Designing a minibinder for a META domain-containing protein

The target is a META domain-containing protein from Rhodobacterales.

Target sequence: MPMRALIALLLISGCMRDETVSAYGAADVTWRLQELNGTAVSAPMTLEFLEGGALRGDAPCNQFNGLNTAPYPWFEVTQLILTERACPNLGAEVEFLSALQSMQQSEIAGATLILRHEDGREMVFSAGD

Starting binder sequence: QDIVIEDDGLTFYFRYNEDYGLYYLTVEYEKDGKVQSLTMMNKKPITKDDYELMKKLALELSK

Every structure and binding effect described here is a computed prediction, not a measurement.

Q: The first trial makes the binder swaps Leu22Val + Lys43Met. Leu22, in the third strand, grazes the target's Gln101, while Lys43, in a loop, packs against that residue and hydrogen-bonds to its backbone. What happens?

A: The pair is predicted to improve binding and becomes the best design so far. Met43 keeps the packing without the hydrogen bond, and Val22 brushes the target's Ser98. The binder's Met41 and Leu53 now pack against the target's Leu80 and Gln79, respectively, which may explain the gain.

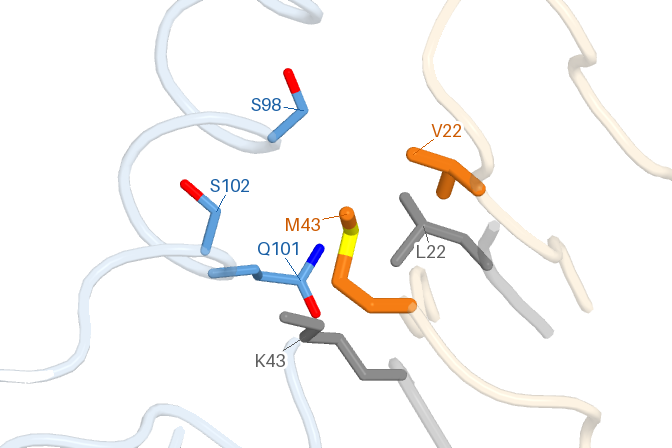
Lys43Met and Leu22Val near the target's Ser98, Gln101 and Ser102, with old side chains gray, new ones orange and target residues blue. Here and below, any dashes link polar atoms that lie close in one sampled model; a bond that most other predictions lack is treated as absent in the text.

Q: The binder's loop residue Tyr20 rests on the target's helical Val94, Glu95 and Ser98, and Asn42, in the fourth strand, skims the target's Gln79 and Gln101. What does Tyr20Gln + Asn42Phe do?

A: It is predicted to impair binding severely, and no reliable bound arrangement emerges. Losing the ring at 20 or crowding position 42 could be responsible.

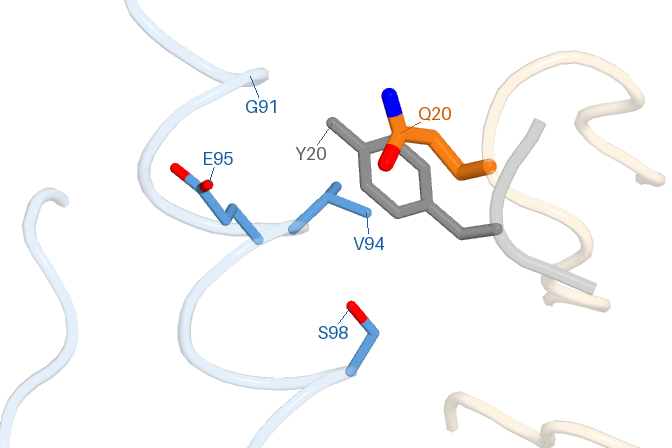
Tyr20Gln beside the target's Val94, Glu95 and Ser98.

Q: What about Tyr20Asp + Leu38Gln + Met43Glu + Leu57Ile? Besides Tyr20 on the target's helix and Met43 on its Gln101, this changes strand residue Leu38, which packs against the target's Ile81, and helix residue Leu57, which grazes it.

A: The set is predicted to be very damaging, with the binder's placement uncertain. Polar groups replace nonpolar packing surfaces, and Asp20 might also repel the target's Glu95.

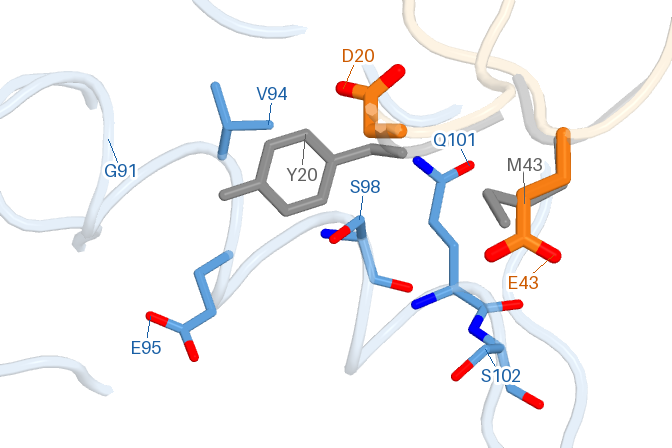
Tyr20Asp and Met43Glu, overlaid on the earlier design's pose, near the target's Val94, Glu95, Ser98 and Gln101.

Q: How does Tyr20Thr + Leu38His + Asn42Lys + Met43Ser fare? The old residues meet the target's helix, Ile81, Gln79 and Gln101, respectively.

A: These swaps are predicted to impair binding greatly, and the model finds no convincing complex. Threonine and serine may be too short to cover the surface their predecessors did.

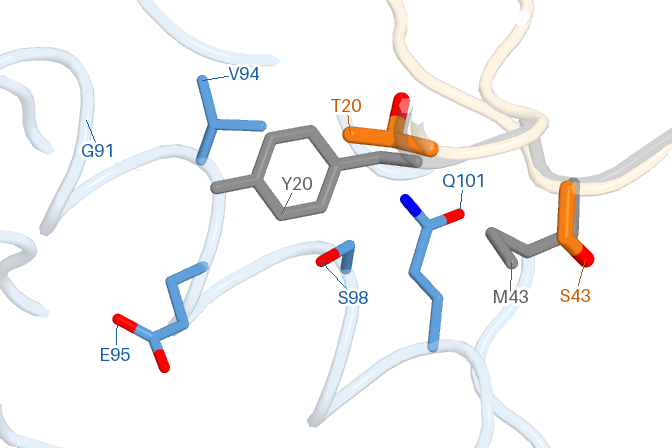
Tyr20Thr and Met43Ser, superimposed on the earlier design's pose, near the target's Val94, Ser98 and Gln101.

Q: Take Tyr20Phe + Val22Ala + Leu38Val + Leu53Gln. Tyr20 and Val22 face the target's helix, Leu38 lies on its Ile81, and Leu53, in the binder's helix, lies on its Gln79. What is the effect?

A: The combination is predicted to be highly damaging. Gln53 hydrogen-bonds to the target's Gln79, but Phe20 and Ala22 lose the target's Ser98, and Val38 hardly reaches its Ile81. The new bond apparently cannot offset the thinner packing.

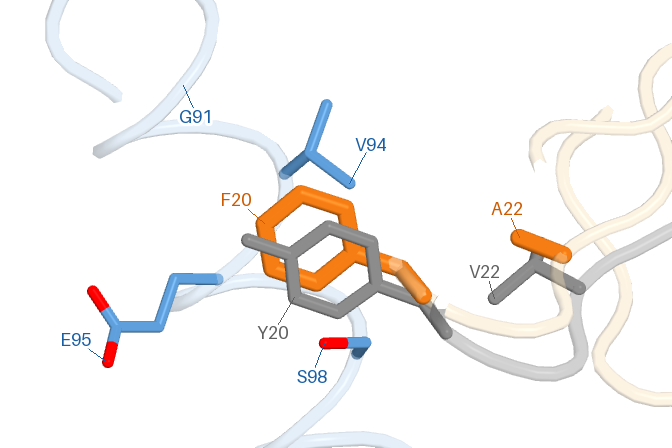
Tyr20Phe and Val22Ala near the target's Val94, Glu95 and Ser98.

Q: What comes of Arg15Pro + Tyr20Phe + Met43Leu + Leu53Lys? Arg15, in the second strand, brushes the target's Glu84, while the others pack against its helix, Gln101 and Gln79, respectively.

A: This trial is predicted to impair binding sharply. Leu43 and Lys53 hydrogen-bond to the target's Gln101 and Gln79, yet Phe20 again loses its Ser98. Pro15 makes no lasting contact and, lacking a backbone NH, may disturb the binder's sheet.

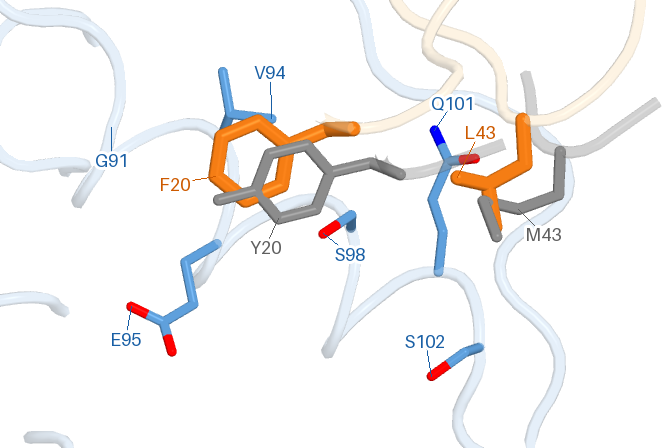
Tyr20Phe and Met43Leu near the target's Val94, Glu95, Ser98 and Gln101.

Q: Binder residues Leu38, Met40 and, from the helix, Met54 all pack against the target's Ile81. Thr39 pairs backbone to backbone with the target's Leu82 and hydrogen-bonds to its Glu84. How does Leu38Ile + Thr39Ala + Met40Leu + Met54Ile compare?

A: It is predicted to be tolerated, with about the same result, and is not kept. Ile38 and Leu40 stay on the target's Ile81, though Ile54 loses touch. Ala39 retains the backbone pairing, and the binder's Ser37 picks up a bond to the target's Glu84, perhaps compensating for the missing hydroxyl.

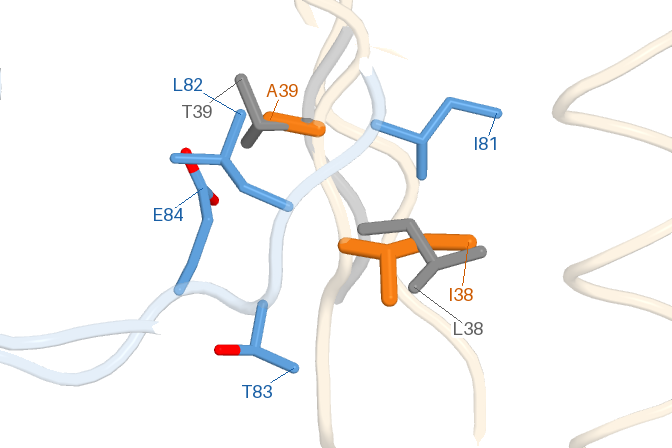
Thr39Ala and Leu38Ile along the target's Ile81 through Glu84.

Q: Tyr20 covers the target's Val94, Glu95 and Ser98, and Tyr24, in the third strand, just reaches that Val94. What does Tyr20Trp + Tyr24Glu bring?

A: The pair is predicted to be strongly damaging. Trp20 keeps the same partners, but Glu24 loses contact and the binder shifts, pulling its Met41 off the target's Leu80 and Gln101. The bulkier ring or the new charge could cause the move.

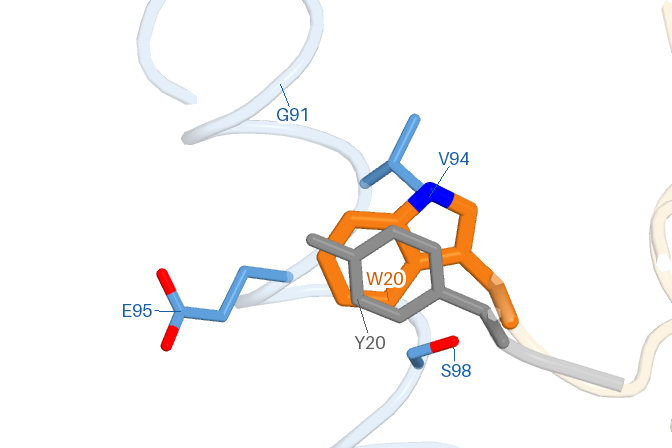
Tyr20Trp against the target's Val94, Glu95 and Ser98.

Q: Consider Asn17Asp + Met40Leu + Asn42Ser + Met43Lys. Asn17, in the second strand, has no lasting target contact, Met40 lies on the target's Ile81, Asn42 skims its Gln79, and Met43 packs against its Gln101. Which way does this go?

A: It is predicted to be advantageous and becomes the best design so far. Asp17 stays clear of the target. Leu40 and Ser42 pack against the target's Gln79, which hydrogen-bonds to the binder's Ser42 and Asp50. Lys43 keeps the packing and adds backbone pairing with the target's Thr78. A small serine may let the strands pair further, though no swap is tested alone.

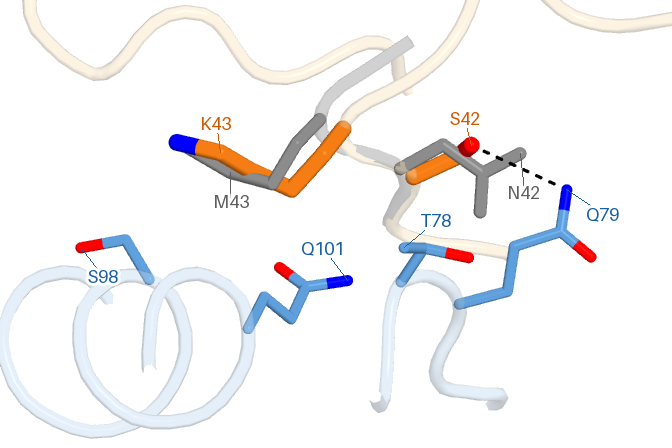
Met43Lys and Asn42Ser beside the target's Thr78, Gln79 and Gln101.

Q: The binder's Met41, in the fourth strand, pairs with the backbone of the target's Leu80 and packs against its Leu97, Ser98 and Gln101. Loop residue Lys44 grazes the target's Thr78. What follows from Met41Phe + Lys44Ala?

A: These swaps are predicted to impair binding heavily. Ala44 loses contact, while Phe41 keeps the pairing and packs against the target's Leu80, Leu82, Val94 and Leu97. The binder's Tyr20 leaves that Val94, so the rigid ring may be displacing a neighbor that flexible methionine accommodates.

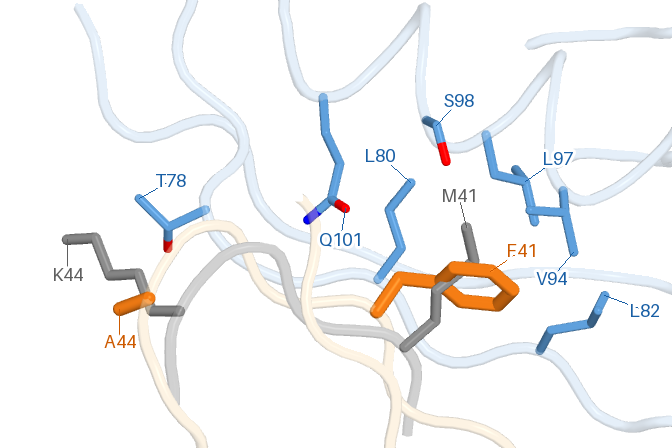
Met41Phe and Lys44Ala among the target's Thr78, Leu80, Leu82, Val94 and Leu97.

Q: And Leu40Phe + Met41Ala + Leu53Tyr + Leu57Arg? Leu40 rests on the target's Gln79, Met41 reaches its helix, and both helix leucines graze its Ile81.

A: The set is predicted to be severely damaging, leaving no trustworthy docking. Alanine probably leaves a gap between the target's strand and helix, and the larger residues may crowd each other.

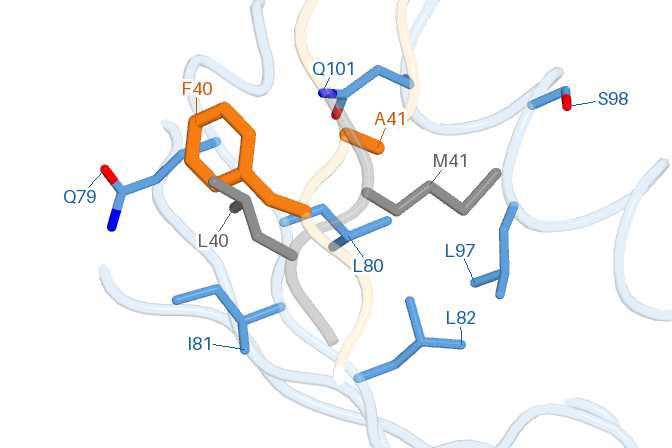
Met41Ala and Leu40Phe near the target's Gln79, Leu80, Leu82 and Leu97.

Q: Tyr20 and Tyr24 meet the target's helix, Leu38 its Ile81, and Leu40 its Gln79. What is expected of Tyr20Arg + Tyr24Phe + Leu38Phe + Leu40Met?

A: The trial is predicted to impair binding, though less drastically than the previous one. Phe38 and Met40 both pack against the target's Ile81, but Arg20 holds only its Val94 and Phe24 loses contact. Reduced coverage of the helix is a plausible cause.

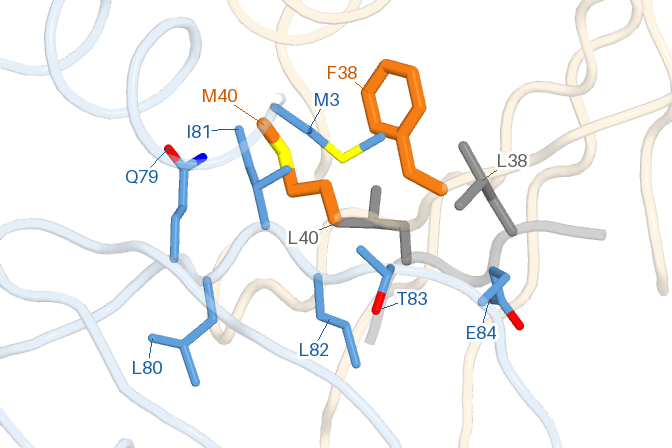
Leu38Phe and Leu40Met along the target's Gln79 through Glu84.

Q: What results from Tyr20Ser + Leu40Phe + Lys43Val + Asp50Glu? Tyr20 sits on the target's helix and Lys43 pairs with its Thr78, while Leu40 and helix residue Asp50 engage its Gln79.

A: This is predicted to be very damaging. Ser20 scarcely reaches the helix, and Val43 meets the target's Ser98 without the backbone pairing. Phe40 stays on the target's Gln79, but neither Glu50 nor Ser42 bonds to it, suggesting that this polar network needs precise spacing.

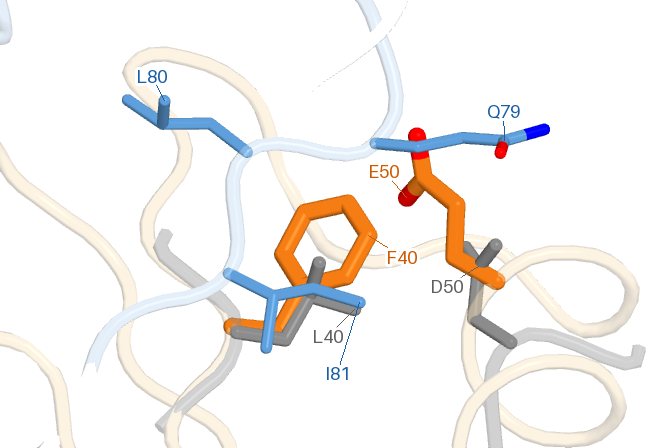
Leu40Phe and Asp50Glu near the target's Gln79 and Ile81.

Q: Tyr24 brushes the target's Val94, and Leu40 packs against its Gln79. Where does Tyr24Val + Leu40Trp lead?

A: The pair is predicted to impair binding greatly, and the binder cannot be placed with confidence. Tryptophan may be too large beside the paired strands, or valine may leave the binder's sheet poorly packed.

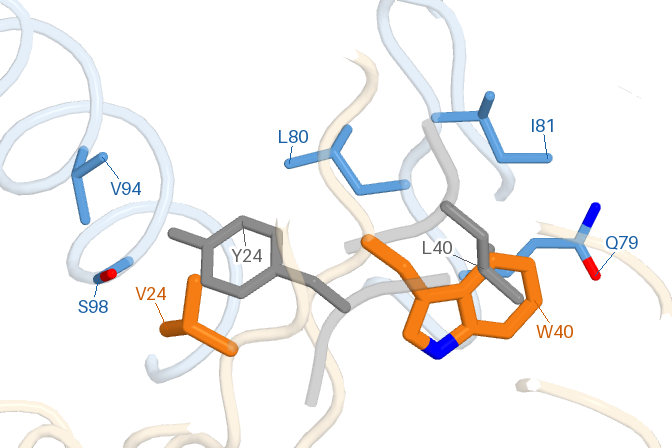
Leu40Trp and Tyr24Val near the target's Gln79, Ile81 and Val94.

Q: Now take Tyr20Arg + Leu38Ile + Thr39Ser + Ser42Val. In order, the old residues pack against the target's helix, rest on its Ile81, pair with its Leu82 and hydrogen-bond to its Gln79. What changes?

A: The combination is predicted to be highly damaging. Ser39 keeps the pairing and bonds to the target's Glu84, but Arg20 and Ile38 make only glancing contact. Val42 has no hydroxyl for the target's Gln79, and the binder's Lys43 loses its backbone pairing. Both ends of the strand's neighborhood change, so the cause remains unsettled here.

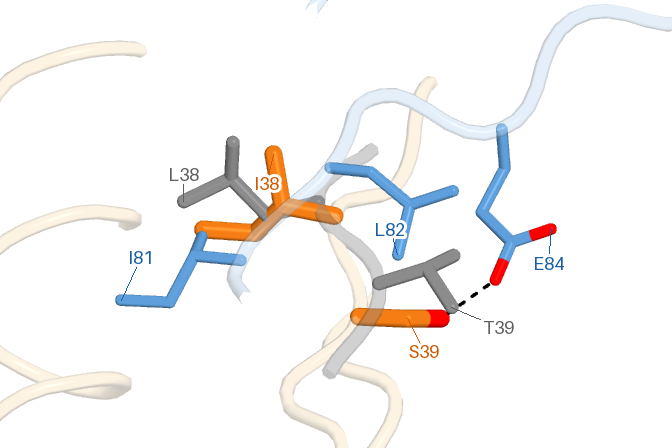
Thr39Ser and Leu38Ile beside the target's Ile81, Leu82 and Glu84.

Q: What about Val22Leu + Ser37Ala + Leu38Ile + Thr39Ser? Val22 skims the target's Ser98 and Gln101, and strand residue Ser37 hydrogen-bonds to its Glu84. Leu38 and Thr39 lie on its Ile81 and Leu82.

A: These swaps are predicted to improve binding and give the new best design so far. Leu22 packs against the target's Ser98, and Ala37 pairs with the backbone of its Glu84, extending the shared sheet. Ser39 bonds to that glutamate, while Ile38 touches only lightly. Since the swaps at 38 and 39 also appear in the previous trial, its loss likely stems from Tyr20Arg, Ser42Val or both.

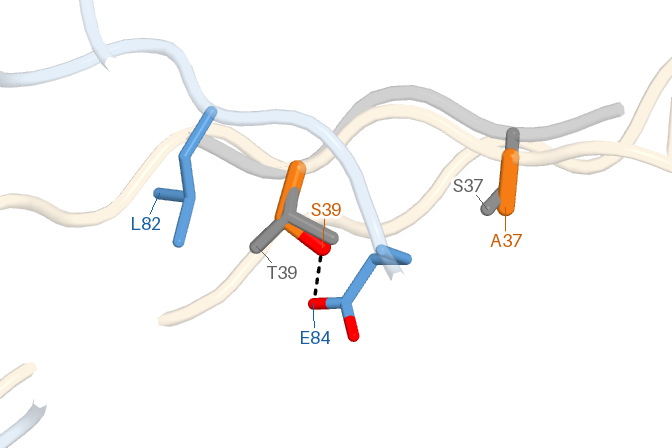
Thr39Ser and Ser37Ala beside the target's Leu82 and Glu84.

Q: Ala37 pairs with the target's Glu84, and Ser42 hydrogen-bonds to its Gln79. What does Ala37Tyr + Ser42Asn do?

A: It is predicted to impair binding sharply. Tyr37 preserves the old contacts, but Asn42 only grazes the target's Gln79, and the binder's Lys43 no longer pairs with the target's Thr78. That points to position 42, although the tyrosine's bulk could contribute.

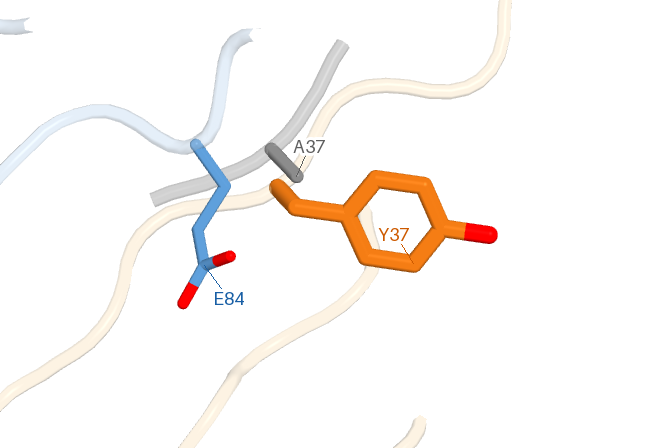
Ala37Tyr next to the target's Glu84.

Q: Val35 and Gln36, in the binder's fourth strand, make no lasting contact with the target. How does Val35Thr + Gln36Glu fare?

A: The pair is predicted to leave binding essentially unchanged and is not carried forward. Neither new residue engages the target, which probably explains the result.

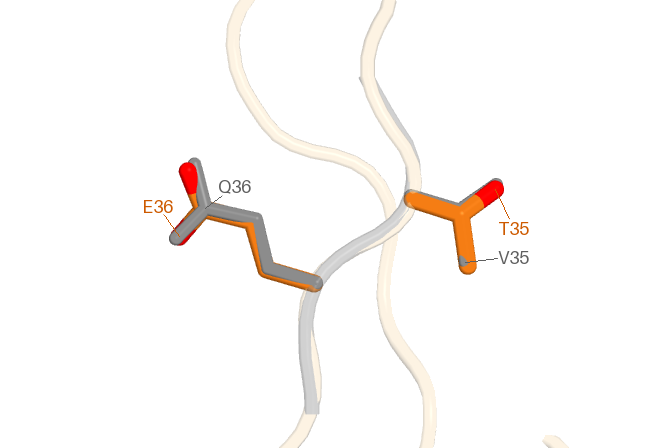
Val35Thr and Gln36Glu, with the old binder overlaid on the new pose and no target residue near enough to draw.

Q: Met41 packs against the target's Leu82 and Leu97, Ser42 bonds to its Gln79, Leu53 grazes its Ile81, and Met54 rests on that isoleucine. What comes of Met41Ala + Ser42His + Leu53Pro + Met54Leu?

A: The set is predicted to be severely damaging, with no dependable bound structure. It removes a nonpolar anchor and the serine hydroxyl, and proline may also break the binder's helix.

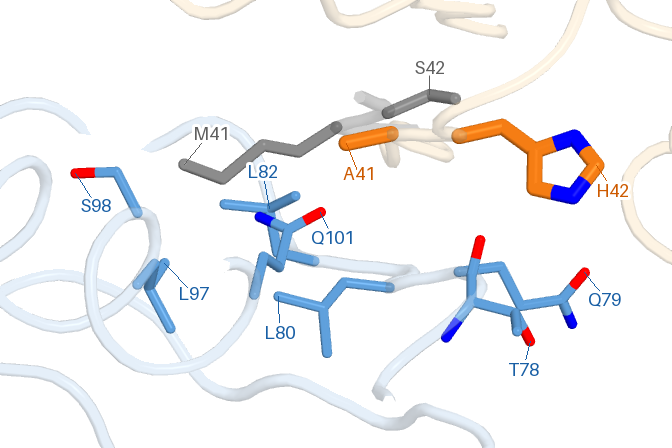
Met41Ala and Ser42His near the target's Gln79, Leu80, Leu82 and Leu97.

The best design overall comes from Val22Leu + Ser37Ala + Leu38Ile + Thr39Ser, and it is predicted to bind far better than the start, with a confidently modelled interface. Leu22 and Lys43 have reverted, so its net swaps are Asn17Asp + Ser37Ala + Leu38Ile + Thr39Ser + Met40Leu + Asn42Ser.

Final binder sequence: QDIVIEDDGLTFYFRYDEDYGLYYLTVEYEKDGKVQAISLMSKKPITKDDYELMKKLALELSK

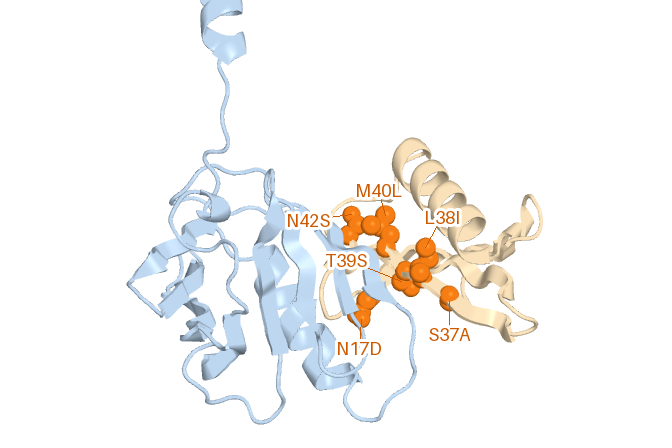
The whole final complex, with the target pale blue, the binder pale orange and side chains that differ from the start as orange spheres.

The predictions favor a binder strand that extends the target's sheet, with binder positions 37, 39, 41 and 43 pairing with the target's Glu84, Leu82, Leu80 and Thr78. Small residues suit 37 and 39. Around the target's Gln79, the preferred binder residues are leucine at 40 and the short hydrogen-bonding Ser42 and Asp50, with Met54 covering the target's Ile81. Toward the target's helix, the predictions favor flexible, nonpolar methionine at 41, tyrosine at 20 on Val94 and Ser98, leucine or valine at 22, and a long lysine or methionine at 43 against Gln101.

They disfavor replacing the binder's Tyr20, Tyr24 or Met41, putting a ring at 40, enlarging Ser42, or introducing proline into the binder's strand or helix. Because every trial combines swaps, these preferences are inferred from patterns rather than established residue by residue.